# Tuning a two-helix minibinder against a phage tail protein

Target, a phage tail protein domain-containing protein from Nitrosomonas (possibly just one domain): MKHQELRQLLPEIFRRTDQPGSPLHALLQGMEILSEPAETILQQLPVYFNPYTAPENFLPFLASWVDLDRFFSTAPGPAVTETEFLQLLDSGRLRELIIAATRLSKLRGTTAGLQLFLEIATGIKGFTVDENVLQENNDVIPFHIKISAPKTAQRYQVLIERIVTQEKPVYVTHYLEFSP

Starting binder, 66 residues: SELELFQAMYRVLEERQRIAKQMLANAQRDGNDDAAEMYQAVLDKVNMMMEQMRGFIAEAEREEAQ

Modelled complex:
Amino acid sequence: MKHQELRQLLPEIFRRTDQPGSPLHALLQGMEILSEPAETILQQLPVYFNPYTAPENFLPFLASWVDLDRFFSTAPGPAVTETEFLQLLDSGRLRELIIAATRLSKLRGTTAGLQLFLEIATGIKGFTVDENVLQENNDVIPFHIKISAPKTAQRYQVLIERIVTQEKPVYVTHYLEFSP
Amino acid sequence: SELELFQAMYRVLEERQRIAKQMLANAQRDGNDDAAEMYQAVLDKVNMMMEQMRGFIAEAEREEAQ
Repeated sequence: MKHQELRQLLPEIFRRTDQPGSPLHALLQGMEILSEPAETILQQLPVYFNPYTAPENFLPFLASWVDLDRFFSTAPGPAVTETEFLQLLDSGRLRELIIAATRLSKLRGTTAGLQLFLEIATGIKGFTVDENVLQENNDVIPFHIKISAPKTAQRYQVLIERIVTQEKPVYVTHYLEFSP
Repeated sequence: SELELFQAMYRVLEERQRIAKQMLANAQRDGNDDAAEMYQAVLDKVNMMMEQMRGFIAEAEREEAQ
């Protein structure tokens, strides 16, 4: 069944969330190879497509569908299993990240995208990302970013380091500091 | 049912696996090491998702048997 045909069978609120990079869009694209999904499948789709209603144990799978799984796989630094990552990130924050997946995907590779990611993952605003850190000779340090976090975010230091490490290019170095 | 949904999702993953294997083989045949590394990562992700879905299917099968 084509994406548009599947889309028309969903309640209107779910159709409004069907945008490129959204959980609904990613799942509908994958399901286009289904020729005639049973009515029971169509009744279950809104439950699993809405990150607020999806069962908690399904959230890591749903995140993989929208390409947020990079936090579960092998990455630079210490290995972190899916279970260990979920201990760092509250399930409610994971739901919010999945909802924002479209915007995060469009902004990936930008300082605005990294800032938004940190704000959603921690629930704290006030992060800044500086690509123009100066050396003593006033030249910009190449391939280096400085992340300034508010003091209230200090308890999330491990999560913040994980996110920054995964969201920056491997060849970019970073420095994280917290406001006094 | 949940079982029917999970089985449908597994069939989607099987198709993604087939495509990833094909793309990996093409990259290896062409000597494109960067592409091969990328498609190996894609294949590893799909295999992980298939394993997760098998767990969901097994649980749903146990529930329907009761």

The site is mostly helical. It includes the target's aliphatic Leu27 and Ile41, its aromatic Tyr48, Phe49, Phe58, Phe61 and Trp65, and its acidic Asp67 and Asp69. The binder meets this surface with both helices.

All structures and binding effects here are computed, and none should be taken as a laboratory result. Each mutant is compared with the parent sequence, meaning the best design up to that point.

## 1. What happens with R16L in helix 1 and M48K in helix 2?

The predicted effect is strongly negative, and the parent sequence stays. The binder's Arg16 only grazes the target's Ala26 and Trp65, and its Met48 grazes the target's Ser64, yet the mutant cannot be placed reliably. One swap removes a positive charge and the other adds one. Such light contacts explain little, and either swap could be responsible.

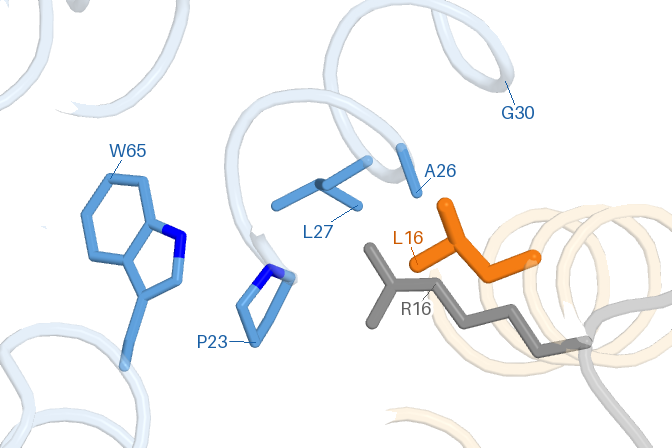
R16L near the target's Ala26 and Trp65, with the old side chain gray, the new one orange and target residues blue. These views use one predicted model apiece and draw its polar contacts as dashes; the text counts only contacts that most of the models share.

## 2. How does M9L in helix 1 fare?

This swap is predicted to be beneficial and enters the parent sequence. The binder's Met9 lies against the target's Phe58, Phe61 and Trp65, whereas Leu9 meets the target's Leu27 and Phe49. Both side chains are hydrophobic, so the gain probably comes from shape: branched, less flexible leucine may fit this hydrophobic patch more snugly.

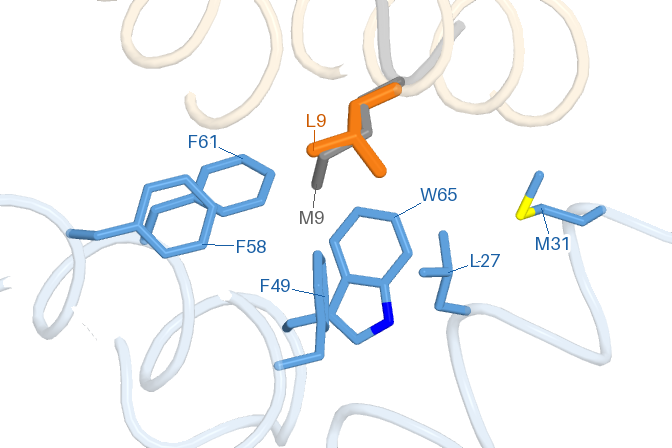
M9L among the target's Leu27, Phe49, Phe58, Phe61 and Trp65.

## 3. What follows from K45Q and M49V in helix 2?

Together they are predicted to be highly deleterious, and both are dropped. The binder's Lys45 forms salt bridges with the target's Asp67 and Asp69 and a hydrogen bond to the backbone of its Ser64. The binder's Met49 rests on the target's Phe61, Ser64 and Trp65. Glutamine lacks the charge and valine the reach, so either might explain why no dependable binding arrangement emerges.

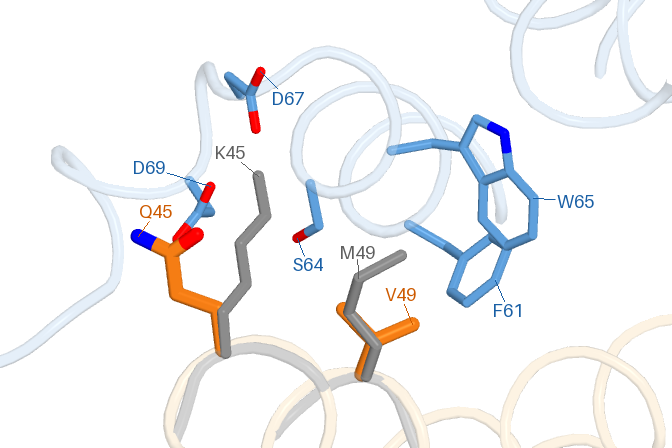
K45Q and M49V laid onto the earlier pose, beside the target's Phe61, Trp65, Asp67 and Asp69.

## 4. What do Q52W and E61K in helix 2 do?

Their predicted effect is negative, so neither is kept. The binder's Gln52 touches the target's Phe61, and Trp52 extends that to the target's Pro60 and Phe72. The binder's Lys45 also settles against the target's Ser64. Binder position 61 makes no lasting contact with either charge. The added contacts do not explain the decline, which could reflect an awkwardly bulky ring or the charge reversal.

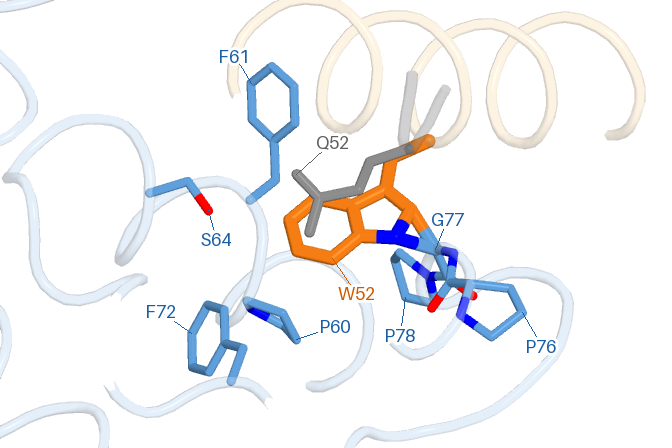
Q52W near the target's Pro60, Phe61 and Phe72.

## 5. How does the design respond to F6V and V12T in helix 1?

The predicted effect is sharply negative, leaving the parent sequence unchanged. The binder's Phe6 lies against the target's Tyr48 and Phe58, and its Val12 against the target's Gly30 and Leu34. The mutant has no trustworthy placement. Losing an aromatic ring or putting a hydroxyl into a nonpolar contact could each be costly, and both new residues favor helices poorly.

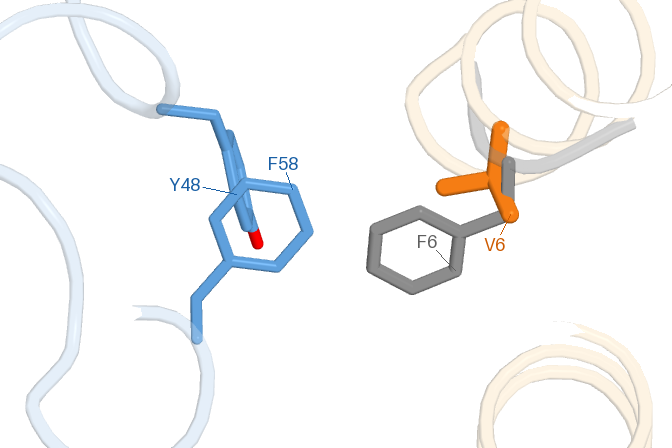
F6V laid onto the earlier pose, beside the target's Tyr48 and Phe58.

## 6. What comes of L9F and R16M in helix 1?

This pair is predicted to be severely deleterious and is discarded. In the parent sequence, Leu9 contacts the target's Leu27 and Phe49, and Arg16 leans on the target's Trp65. The mutant's position on the target is uncertain. A rigid phenyl ring may crowd the space leucine fills, while methionine gives up a charge that can interact with tryptophan's ring.

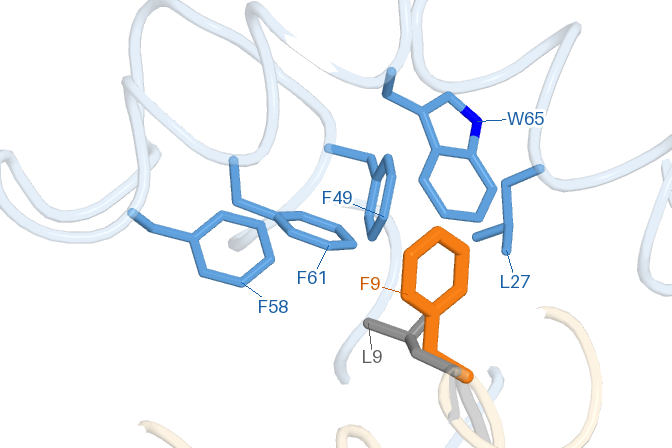
L9F laid onto the earlier pose, among the target's Leu27, Phe49, Phe58 and Trp65.

## 7. Where do E4F and I19T in helix 1 lead?

The predicted effect is positive, and both swaps are carried forward. The binder's Glu4 hydrogen-bonds to the target's Thr40, while Phe4 instead covers the target's Pro37 and Ile41. Binder position 19 has no stable contact before or after. The binder also loses contacts from Leu13 to the target's Trp65 and from Glu15 to the target's Ile33. Burying nonpolar surface under the new ring plausibly outweighs these losses, though E4F is not tested alone.

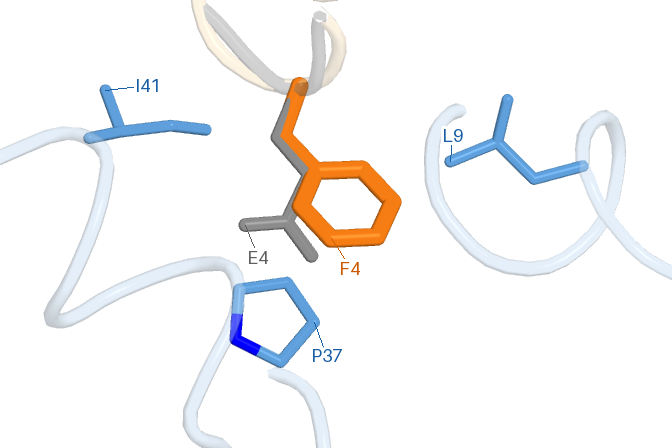
E4F by the target's Pro37 and Ile41, with the old binder laid onto the new pose.

## 8. What does F6Y in helix 1 change?

The predicted effect is large and negative, so Phe6 stays. In the current parent sequence it contacts the target's Tyr48, and Tyr6 touches both that residue and the target's Phe58. The binder's Ala8 and Leu9 gain contacts with the target's Ile41 and Phe58, respectively, but its Ser1 loses a backbone hydrogen bond to the target's Gln44. The added hydroxyl may shift the helix unfavorably, although the contacts hardly account for so large a drop.

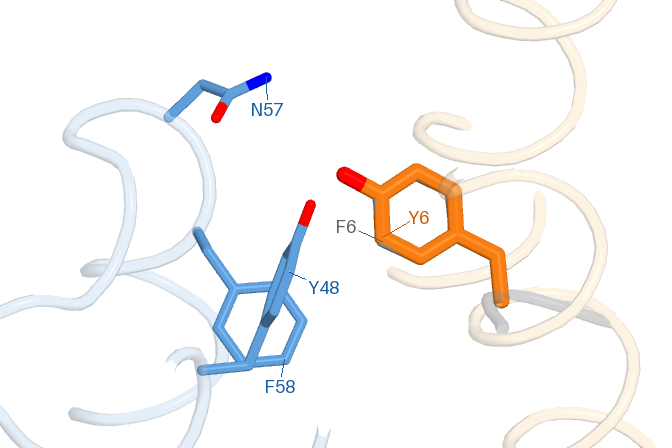
F6Y by the target's Tyr48 and Phe58, with the old binder laid onto the new pose.

## 9. How do R11W in helix 1 and F56A in helix 2 play out?

The mutant is set aside, as the swaps are predicted to be very deleterious. The binder's Arg11 has no persistent partner, while its Phe56 sits against the target's Asn57 and Phe58. No reliable pose is found afterward. Removing the Phe56 ring is the more obvious suspect, but a bulky tryptophan at position 11 could also interfere.

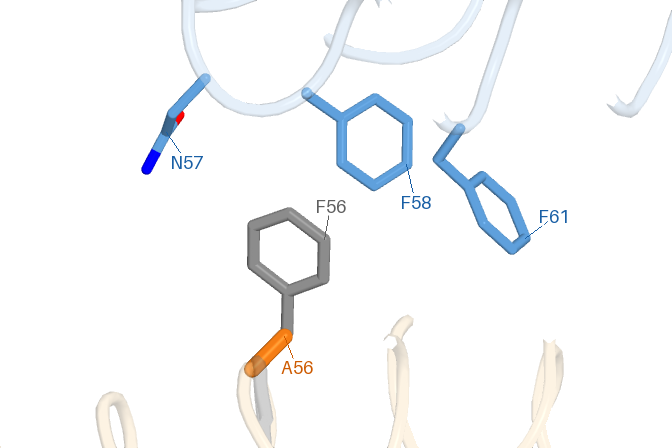
F56A laid onto the earlier pose, near the target's Asn57, Phe58 and Phe61.

## 10. What is the result of F4L with F6Y in helix 1?

The combination is predicted to be deleterious and is not retained. The binder's Phe4 covers the target's Pro37 and Ile41, whereas the smaller Leu4 just brushes the target's Ala38 and Ile41. The binder's Tyr6 again adds the target's Phe58 to its contact with Tyr48. The decline is milder than with F6Y alone, so despite its thinner contacts, leucine cannot be assigned a cost of its own.

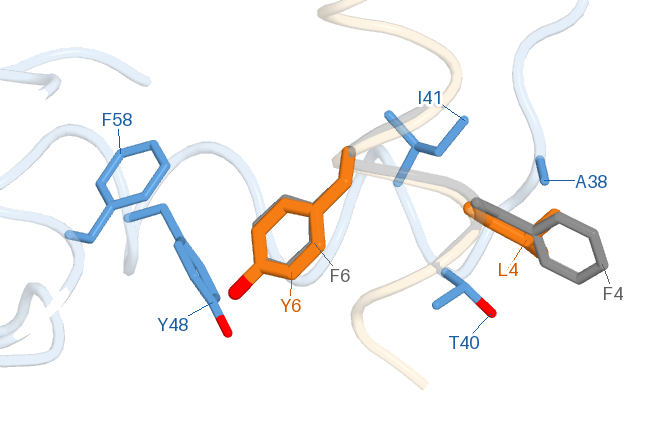
F6Y and F4L near the target's Ile41, Tyr48 and Phe58, with the old binder laid onto the new pose.

## 11. What happens with L9A in helix 1 and M53R in helix 2?

A strongly negative effect is predicted, and the parent sequence stands. The binder's Leu9 touches the target's Phe49, and its Met53 touches the target's Phe61. The mutant cannot be positioned with any certainty. Alanine probably leaves a cavity, and arginine brings charge into a hydrophobic contact. Either could be enough.

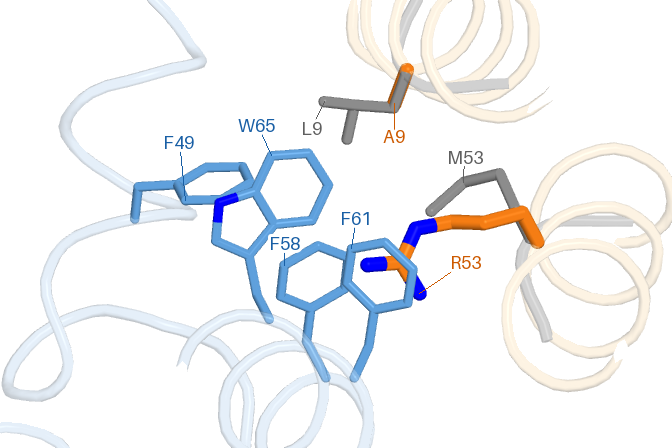
L9A and M53R laid onto the earlier pose, near the target's Phe49, Phe58, Phe61 and Trp65.

## 12. How do A8V in helix 1 and V42M in helix 2 fare?

They are predicted to be neutral, so the parent sequence is retained. The binder's Ala8 skims the target's Ile41. Val8 makes fuller contact there, and the binder's Leu5 also reaches that residue. Binder position 42 has no consistent partner in either form. The extra packing may be offset by valine's weaker preference for helices.

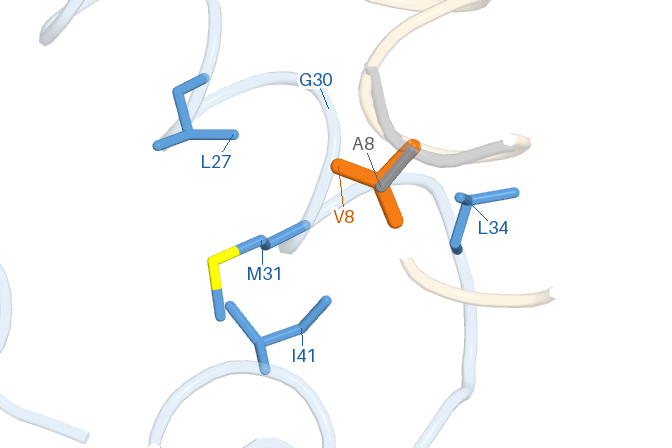
A8V near the target's Leu34 and Ile41, with the old binder laid onto the new pose.

## 13. What do S1Q at the N-terminus and Q7M in helix 1 do?

The predicted effect is negative, and neither swap survives. Binder residue 1 hydrogen-bonds through its backbone to the target's Gln44 as either serine or glutamine, and binder residue 7 has no regular contact in either form. The contacts leave the decline unexplained. One possibility is that serine caps the start of the helix better.

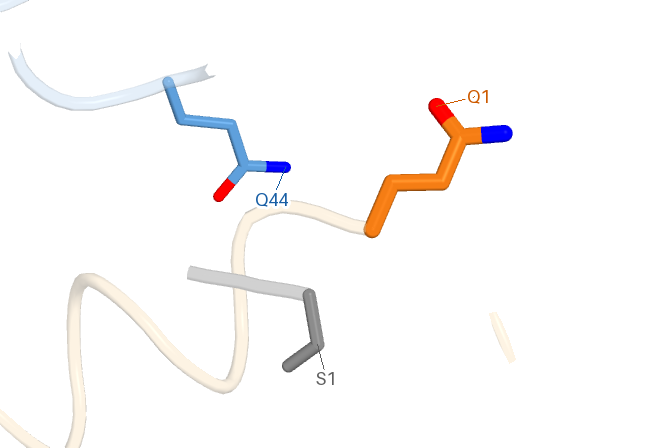
S1Q beside the target's Gln44.

## 14. What follows from F6I and V12R in helix 1?

These swaps are predicted to be highly deleterious and are rejected. The binder's Phe6 rests on the target's Tyr48, while its Val12 lightly touches the target's Trp65. No credible pose results. Isoleucine is hydrophobic but lacks a flat aromatic face, and arginine may be too long and polar for valine's place. As in mutant 5, the two positions change together and their effects cannot be separated.

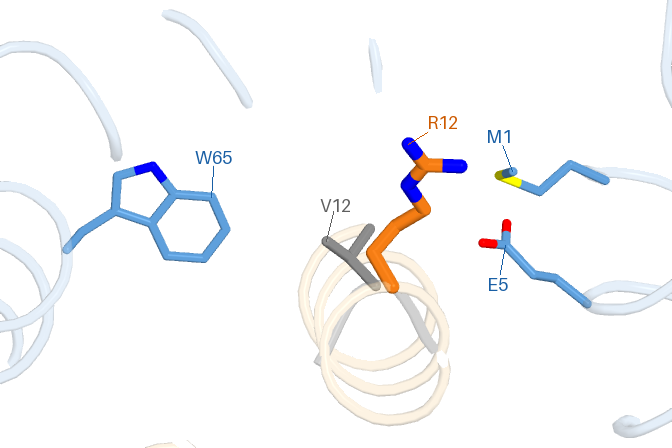
V12R laid onto the earlier pose, near the target's Met1, Glu5 and Trp65.

## 15. What comes of R16V in helix 1 and K45Y in helix 2?

The parent sequence holds, since the predicted effect is heavily negative. The binder's Arg16 has no steady partner here, but its Lys45 engages the target's Ser64, Asp67 and Asp69. The mutant's placement is unreliable. Tyrosine, like glutamine earlier, cannot form salt bridges, which suggests the charge matters. However, every mutant replacing Arg16 has also lost its pose, so that swap may contribute.

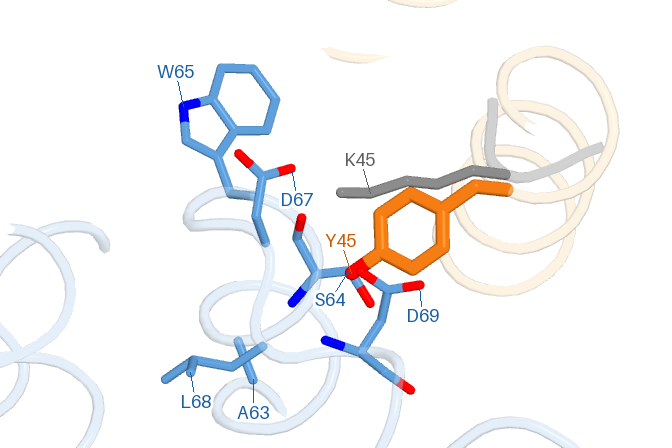
K45Y laid onto the earlier pose, by the target's Ser64, Asp67 and Asp69.

## 16. How does the design respond to V42M and Q52M in helix 2?

The pair is predicted to be beneficial, and both join the parent sequence. The binder's Gln52 touches the target's Phe61, while Met52 lies against both Pro60 and Phe61 of the target. Binder position 42 still makes no lasting contact. Flexible, nonpolar methionine may fit here more easily than tryptophan does. Since V42M also appears in a neutral mutant, Q52M is the likelier source of the gain, though neither is isolated.

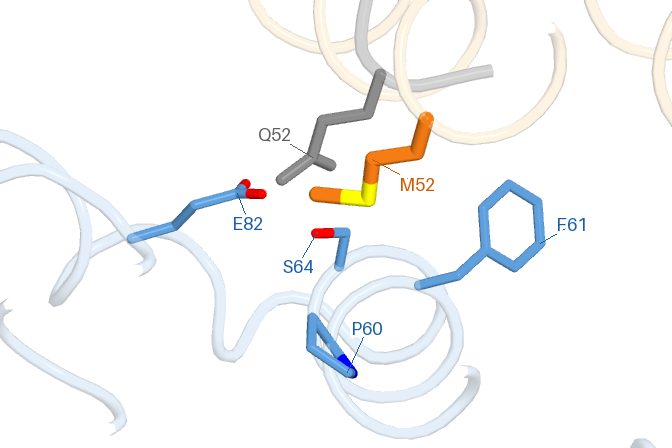
Q52M beside the target's Pro60 and Phe61.

## 17. What does M23L in helix 1 change?

The swap is predicted to be neutral, and Met23 stays. Neither side chain makes a stable contact with the target. Exchanging similar hydrophobic, helix-friendly residues away from the interface probably alters little.

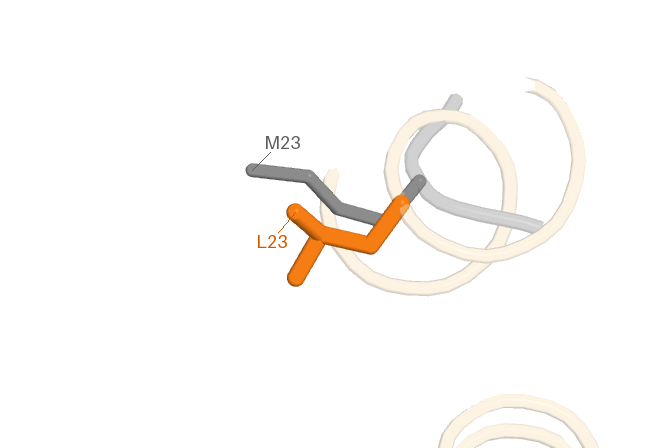
M23L, with no target residue close enough to be drawn.

## The best design and what the target favors

Mutant 16 is the best overall, carrying E4F, M9L, I19T, V42M and Q52M. Its predicted binding is far better than that of the starting design, and its interface is modelled with confidence.

Final sequence: SELFLFQALYRVLEERQRTAKQMLANAQRDGNDDAAEMYQAMLDKVNMMMEMMRGFIAEAEREEAQ

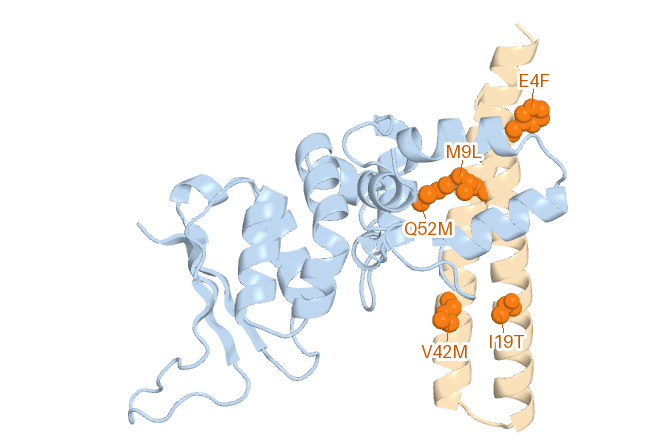
The whole final complex, with the target pale blue, the binder pale orange and side chains that differ from the start as orange spheres.

The predictions favor a mostly hydrophobic binding face with closely matched shapes. On helix 1, the clearest preferences come from single swaps: leucine over methionine at position 9, against the target's Phe49, and phenylalanine over tyrosine at position 6, against the target's Tyr48 and Phe58. Paired swaps suggest a ring at position 4, over the target's Pro37, and a small nonpolar residue at position 12, by the target's Ala26 and Leu27. They also support keeping the binder's Ser1, and its Arg16 near the target's Trp65.

On helix 2, the favored design surrounds the target's Phe61 with methionines at positions 49, 52 and 53, and sets Phe56 against the target's Asn57 and Phe58. The binder's Lys45 supplies a positive charge for the target's Asp67 and Asp69. All of this evidence comes from paired swaps, so each individual role is an inference.

The predictions argue against removing that charge, sharply shrinking the hydrophobic side chains, or placing polar groups among them. Extra bulk also calls for caution: the mutants with Tyr6 or Trp52 touch more of the target yet are predicted to bind less well.